The target is the Activator of Hsp90 ATPase homologue 1/2-like C-terminal domain-containing protein from Corynebacterium callunae.

Target sequence: MPSEFSTSTFGFIARPPADVYEAIANPEQLSRYFTTGGARGRLISGDTVTWDFADFPGAFPVQVVQATEAEKIELLWGEEGDLHTVTFEFAPIDEKTRTKLTITESLAGIWHQPA

Starting nanobody, numbered sequentially along the chain: QVQLQESGGGLVQAGGSLRLSCAASGNIFLINVMGWYRQAPGKERELVASITSSGSTKYADSVKGRFTISRDNAKNTVYLQMNSLKPEDTAVYYCAAERYRPRFTGFEWVPEETYWGQGTQVTVSS

Structure prediction before any mutation:
């Protein structure tokens, strides 16, 4: 089977970009739908935060490469030599009443090292 | 890459017991399910027992009450205690380890890869 090295999707959310951003960056909100074992730390550029999942217990460290309010979040996770980049982009539409959320996942080396 | 080292197989008389061990090494990050499968000659490989990192277990109906799976997360080792063995338990037993990853496009966990041991023979004589 071929390995996936990059994938991207987008969706439209009937909420302002700041609200959509907050649902990901705020550990209390994220823990309502994703980090079901809890989350420690708001997503802030340069920080490493810790996530936990009830069905897969144990610390899941996440590096926050970029966290620009209502605009973009870039994360790294995984093991050394096998890091994955995750990017969330929040584009305002309809005078900031709605958001186009684009999510991109890739292997860190492939995304950042064009030939 | 994950390596699985199995031990504890052998020849035993019906009604006897064996304990299988499987130690995982290498990149064990997100190895969230471990277990045992078996394959008898001419048959498909089938699940015997599995255990999650949180301790939840599953068993094949044919082994319930006789086999017990356990896990030592500190040693990354899974054990299968096999009691009241029957000739129909004769098979090659394979350790399996399943890696899961988050998929952020769906905020969900998905299986990524399954790693297999080389197998250990269990033979139960009548």
């Amino acid at each position: 089977m071929p390995s996936e090295f990059s994938t991207s999707t987008f969706g439209f959310i009937a909420r302002p970009p700041a609200d959509v951003y907050e649902a990901i960056a705020n550990p209390e909100q994220l823990s309502r739908y994703f980090t079901t074992g809890g989350a420690r730390g708001r997503l802030i550029s340069g920080d490493t935060v810790t996530w936990d999942f009830a069905d897969f217990p144990g610390a899941f460290p996440v590096q926050v490469v970029q966290a620009t309010e209502a605009e973009k979040i870039e994360l790294l996770w995984g093991e050394e030599g096998d890091l994955h980049t995750v990017t969330f982009e929040f584009a305002p539409i309809d005078e900031k009443t709605r958001t186009k959320l684009t999510i991109t996942e890739s292997l860190a080396g492939i995304w950042h090292q064009p030939a | 890459q994950v390596q699985l080292q199995e031990s504890g197989g052998g020849l035993v008389q019906a009604g006897g017991s064996l304990r299988l061990s499987c130690a995982a090494s290498g990149n064990i990050f997100l190895i969230n399910v471990m277990g045992w499968y078996r394959q008898a000659p001419g048959k498909e490989r089938e699940l015997v027992a599995s255990i999650t990192s949180s301790g939840s277990t599953k068993y094949a109906d044919s082994v319930k009450g006789r086999f017990t799976i356990s896990r030592d997360n500190a040693k990354n080792t899974v054990y299968l205690q096999m009691n009241s063995l029957k000739p129909e338990d004769t098979a090659v037993y394979y350790c399996a380890a399943e890696r899961y990853r988050p998929r952020f496009t769906g905020f969900e966990w998905v299986p990524e890869e399954t790693y297999w041991g080389q197998g250990t023979q269990v033979t139960v004589s009548s």

All structures and binding effects here are computed predictions rather than lab measurements.

Problem: The nanobody's Leu30, in CDR1, touches target Phe60, while its Phe107, in CDR3, sits among target Tyr33, Phe34, Phe88 and Ile103. What do Leu30Ile and Phe107Ile do together?

Solution: The pair scores below the starting design, which remains the running best. The variant cannot be placed reliably on the target. Losing a ring among aromatic neighbours may hurt, but either mutation could be responsible.

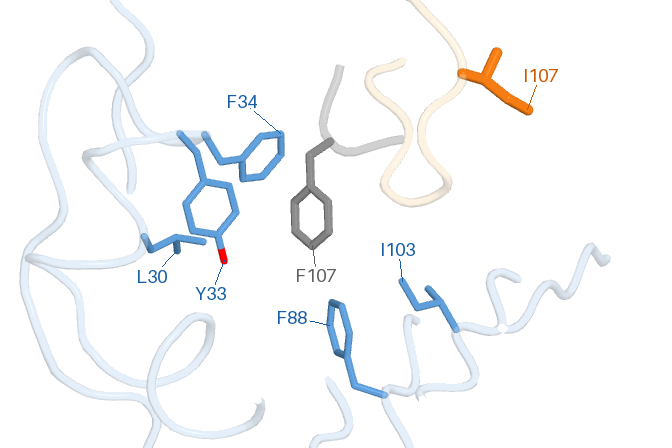
Phe107Ile is overlaid on the earlier pose, with the old side chain gray, the new one orange, and target residues including Tyr33, Phe34 and Phe88 blue. Each close-up shows one of several predicted models, with close polar atoms joined by dashes; the discussion ignores those that don't recur across predictions.

Problem: Phe29 in CDR1 rests against target Phe60. How does Phe29Trp fare?

Solution: Predicted affinity is higher, and this becomes the running best. Trp29 keeps the contact with target Phe60 and adds Gly78 and Glu79, so its larger ring probably helps by bridging to a neighbouring loop.

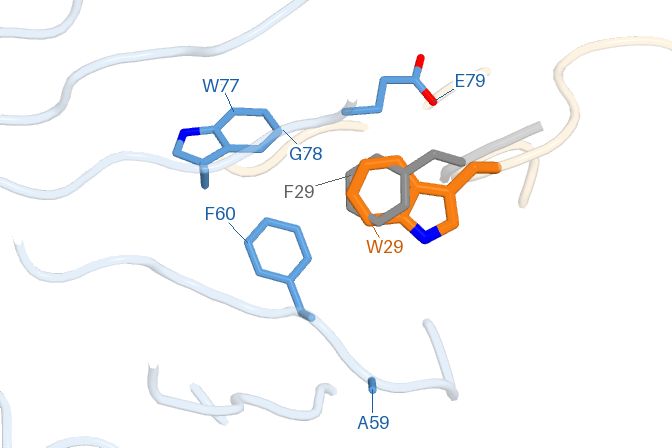
Phe29Trp is shown with target Phe60, Gly78 and Glu79.

Problem: Phe104 in CDR3 lies among target Phe34, Trp51, Trp77, Val86, Phe88 and Glu105, and its backbone hydrogen-bonds to that glutamate. What happens with Phe104Trp?

Solution: Computed binding goes down sharply, so Phe104 stays. No convincing binding arrangement emerges. This largely hydrophobic pocket may be too snug for tryptophan's double ring.

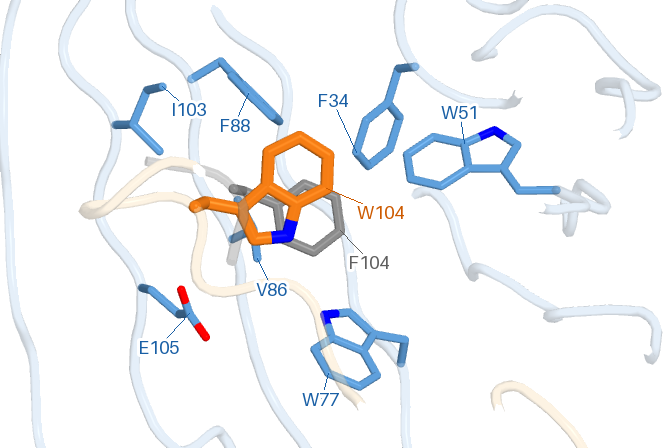
Phe104Trp appears among target Phe34, Trp51, Trp77 and Phe88.

Problem: Pro102 in CDR3 contacts target Phe60 and Trp77. What does Pro102Leu do?

Solution: It is predicted to impair binding and is dropped. Leucine also reaches target Phe34 and Phe53, but the nanobody's Arg101 loses contact with target Trp77. Proline restricts the backbone, and the loop shape it supports may matter more than extra contacts.

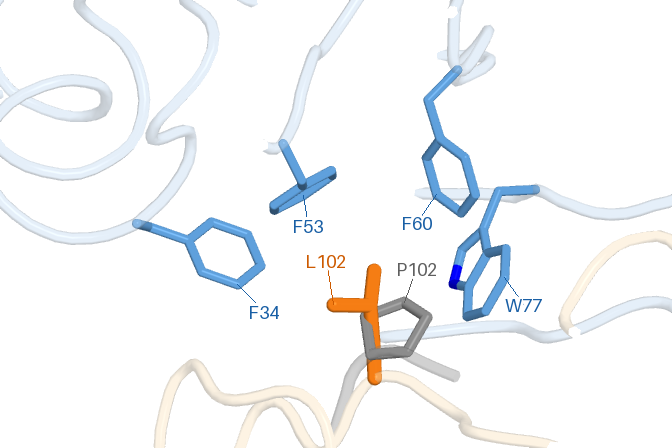
Pro102Leu is drawn with target Phe34, Phe53, Phe60 and Trp77.

Problem: Trp29 in CDR1 spans target Phe60, Gly78 and Glu79. How does Trp29Ser compare?

Solution: It scores below the running best, and Trp29 is retained. Its contacts are uncertain, but a small, polar serine probably cannot cover the same surface.

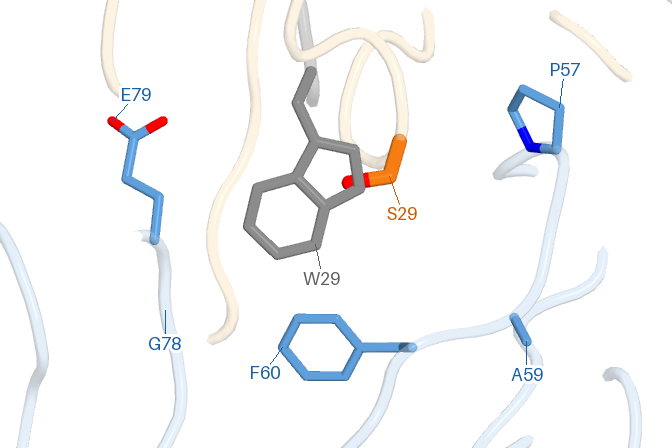
Trp29Ser is shown near target Phe60, Gly78 and Glu79.

Problem: Tyr100 in CDR3 leans on target Phe56. What follows from Tyr100Thr?

Solution: Predicted affinity is lower, so the tyrosine stays. There is no dependable structure to inspect, though threonine is plausibly too short to replace a contact between two rings.

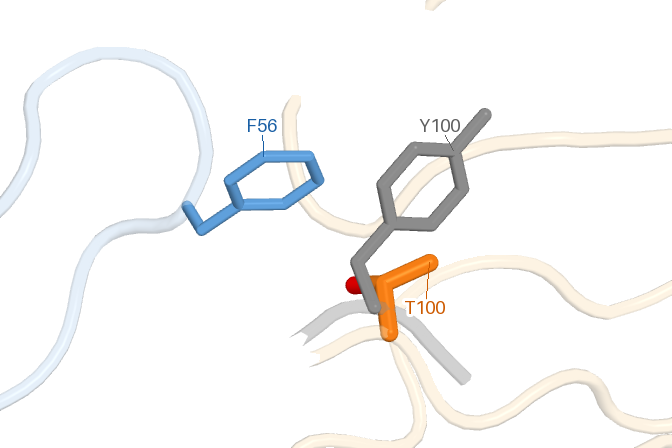
Tyr100Thr appears beside target Phe56.

Problem: Asn27 in CDR1 hydrogen-bonds to target Glu79, and Tyr100 in CDR3 touches target Phe56. What if Asn27Glu and Tyr100Gln come together?

Solution: They are predicted to destabilize the complex greatly, and neither is kept. The binding geometry is unresolved. The new glutamate could repel target Glu79, and glutamine gives up a ring, but this round cannot separate those effects.

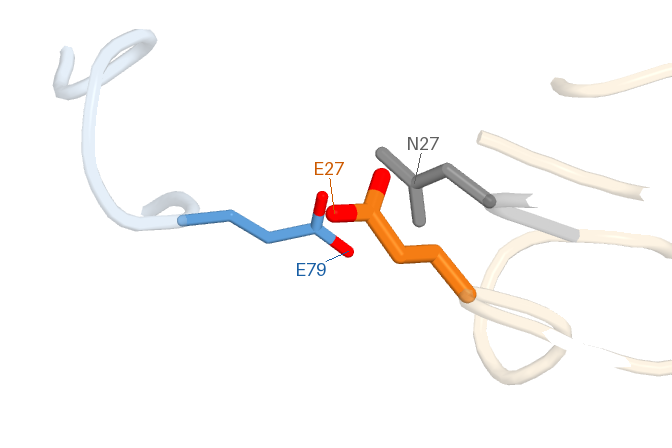
Asn27Glu is drawn next to target Glu79.

Problem: Phe104 in CDR3 occupies the pocket lined by target Phe34, Trp51, Trp77, Val86 and Phe88. How does Phe104Val fare?

Solution: It scores far below the running best and is discarded. With no trustworthy placement, the likely explanation is that valine leaves much of the pocket empty. Together with the tryptophan result, this suggests a narrow tolerance for size and shape.

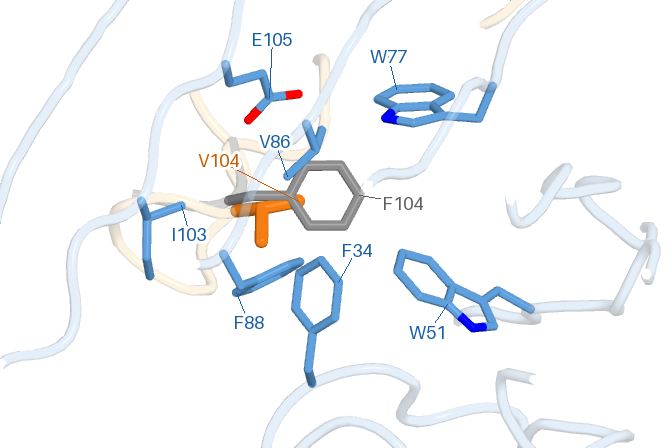
Phe104Val is shown among target Trp51, Trp77, Val86 and Phe88.

Problem: In CDR3, Tyr100 meets target Phe56, while Phe107 meets target Ile24, Tyr33, Phe34, Phe88 and Ile103. What do Tyr100Leu and Phe107Leu do?

Solution: Computed binding goes down steeply, and both rings stay. The modelling settles on no clear complex. Leucine preserves hydrophobic character, so a flat aromatic shape may matter at one or both sites.

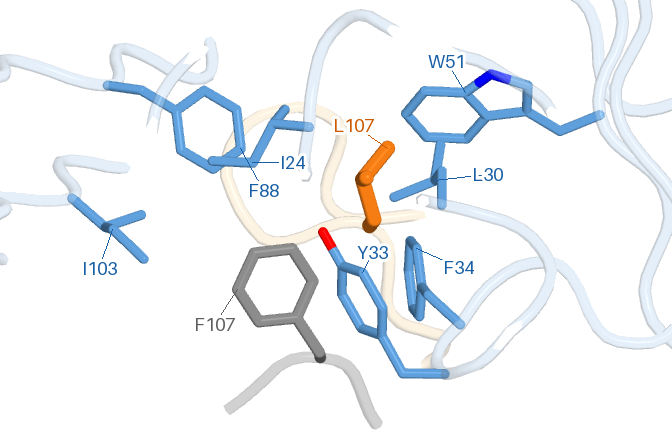
Phe107Leu is overlaid on the earlier pose near target Ile24, Tyr33, Phe34 and Phe88.

Problem: Asn32 in CDR1 touches target Phe56. What is the effect of Asn32His?

Solution: The mutation is predicted to improve binding and joins the running best. His32 still touches target Phe56, while the nanobody's Arg101 parts from target Trp77. The contacts do not explain the gain, although histidine's polar ring may sit better against phenylalanine.

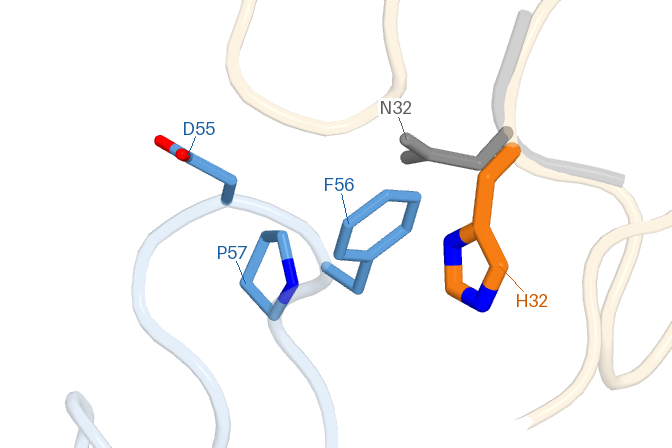
Asn32His appears with target Asp55, Phe56 and Pro57.

Problem: Trp29 in CDR1 now covers target Phe60, Pro61, Trp77, Gly78 and Glu79, and Tyr100 in CDR3 still meets target Phe56. How do Trp29Tyr and Tyr100Ile compare?

Solution: Predicted affinity is lower, leaving the running best unchanged. Tyr29 retains only target Phe60 and Pro61, while Ile100 keeps target Phe56. Other contacts shift both ways: for example, the nanobody's Gln1 gains a backbone hydrogen bond to target Glu79, and its Phe107 loses target Tyr33. Either smaller side chain could account for the decline.

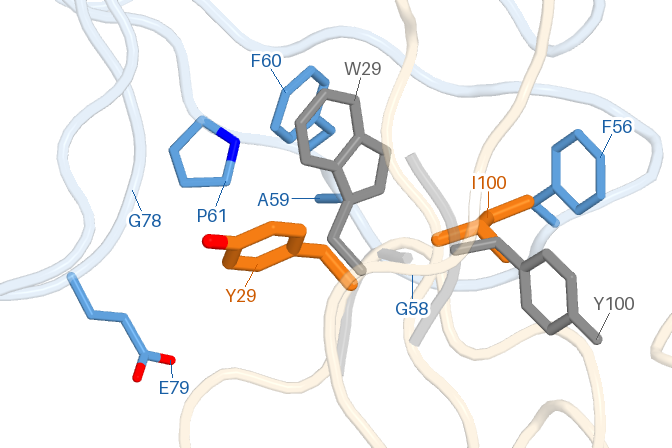
Trp29Tyr and Tyr100Ile are shown near target Phe56, Phe60 and Pro61, with the old binder overlaid on the new pose.

Problem: His32 in CDR1 rests on target Phe56. What happens with His32Leu?

Solution: It is predicted to destabilize the complex and is set aside. Leucine keeps the contact, but the nanobody's Tyr100 loses target Phe56 and its Arg101 loses a salt bridge to target Glu105. Position 32 may therefore influence how CDR3 sits.

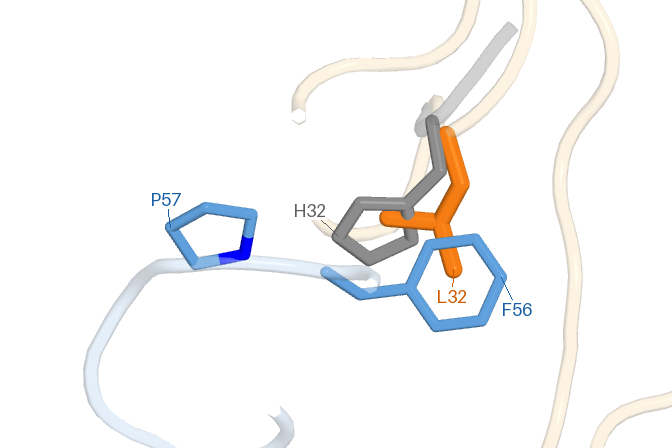
His32Leu is drawn beside target Phe56 and Pro57.

Problem: In CDR3, Phe104 fills the pocket around target Trp51 and Trp77, and Phe107 touches target Ile24, Tyr33, Phe34 and Phe88. What comes of Phe104Leu with Phe107Leu?

Solution: Predicted affinity is much lower, so both phenylalanines remain. No reliable complex is found. Two smaller side chains probably underfill this continuous hydrophobic surface, though their separate costs are unknown.

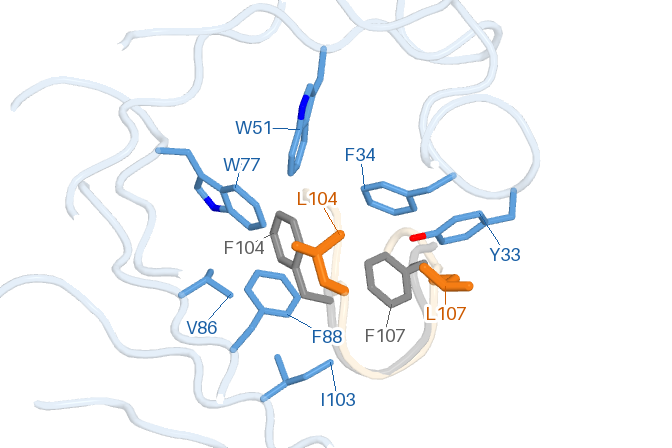
Phe104Leu and Phe107Leu appear among target Tyr33, Phe34, Trp51, Trp77 and Phe88.

Problem: Arg99 in CDR3 forms a salt bridge with target Asp82, and Phe107 in the same loop lies against target Ile24, Tyr33, Phe34 and Phe88. What about Arg99Lys with Phe107Met?

Solution: The pair scores far below the running best and is not carried forward. Its position on the target is uncertain. Lysine keeps the charge and methionine stays hydrophobic, which suggests that shape matters in at least one place.

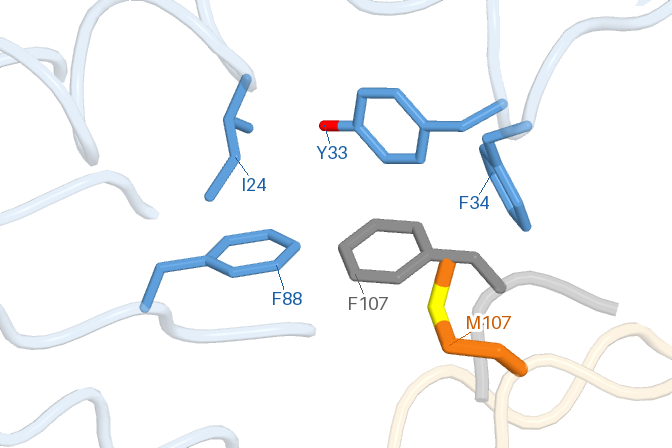
Phe107Met is shown with target Ile24, Tyr33, Phe34 and Phe88.

Problem: His32 in CDR1 contacts target Phe56, and Trp109 in CDR3 contacts target Phe53, Phe56 and Phe60. What do His32Lys and Trp109Leu do together?

Solution: Computed binding goes up, making this the running best. Lys32 keeps target Phe56, and Leu109 keeps target Phe53 and Phe56 but releases Phe60. The nanobody's Gln1 backbone and Asn27 gain hydrogen bonds to target Glu79, and its Leu30 reaches target Phe53. Meanwhile, its Trp29 and Leu30 leave target Trp77, and its Ser54 leaves target Pro57. A smaller residue at 109 may let CDR1 settle differently, but neither mutation can be credited alone.

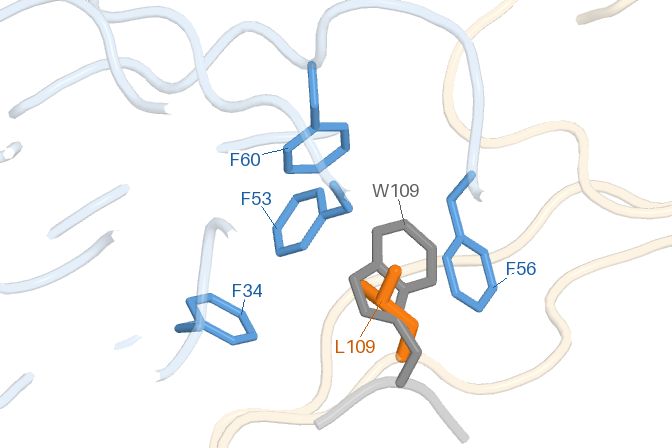
Trp109Leu is drawn among target Phe34, Phe53, Phe56 and Phe60.

Problem: Leu30 in CDR1 nestles against target Phe53, Phe56 and Phe60 and shares a backbone hydrogen bond with target Pro57. How does Leu30Arg fare?

Solution: It is predicted to impair binding, so Leu30 stays. Arg30 touches target Phe60 and Trp77 and forms a salt bridge with target Asp82, but gives up Phe53, Phe56 and the bond to Pro57. Among other shifts, the nanobody's Ser53 loses target Asp55 and Pro57. The new charge pair apparently cannot repay the disturbance along that target loop.

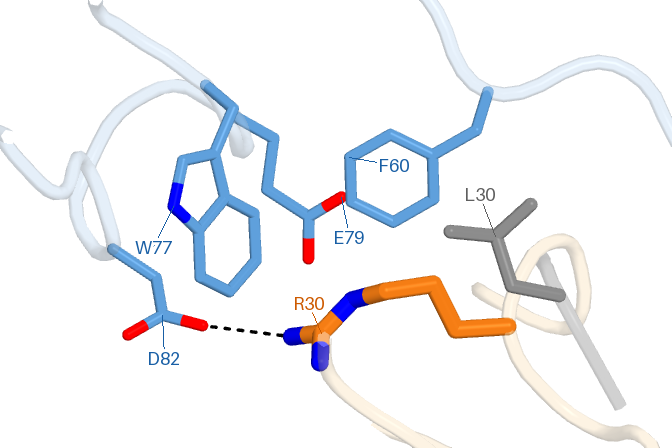
Leu30Arg appears near target Phe60, Trp77, Glu79 and Asp82, with the old binder overlaid on the new pose.

The best design overall carries Phe29Trp, Asn32Lys (by way of histidine) and Trp109Leu. Its predicted affinity is far higher than that of the starting nanobody, and its interface is modelled with confidence.

Final sequence: QVQLQESGGGLVQAGGSLRLSCAASGNIWLIKVMGWYRQAPGKERELVASITSSGSTKYADSVKGRFTISRDNAKNTVYLQMNSLKPEDTAVYYCAAERYRPRFTGFELVPEETYWGQGTQVTVSS

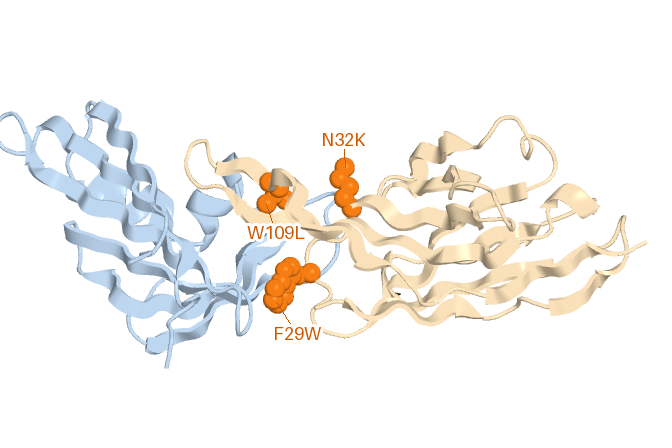
The whole final complex shows the target in pale blue and the nanobody in pale orange, with side chains that differ from the start as orange spheres.

The predictions favor a binder that sets CDR3 rings into this target's aromatic surface. The clearest case is the nanobody's Phe104, in the pocket around target Trp51 and Trp77, where both tryptophan and valine carry a large predicted cost. Its Phe107, against target Tyr33, Phe34 and Phe88, also looks worth keeping, although every replacement there comes with a second mutation. In the same loop, the predictions prefer Tyr100 against target Phe56 and proline at 102, while the backbones of Phe104 and Thr105 hydrogen-bond to target Glu105.

In CDR1, the predictions favor a broad tryptophan at 29 over target Phe60 and leucine at 30 among the target's phenylalanines. At binder position 32 they favor a polar side chain that can still lie against target Phe56: histidine, or lysine when paired with leucine at 109. They argue against trading the rings at binder positions 100, 104 and 107 for nonaromatic side chains, against leucine at 32 and arginine at 30, and, more tentatively, against placing a negative charge beside target Glu79.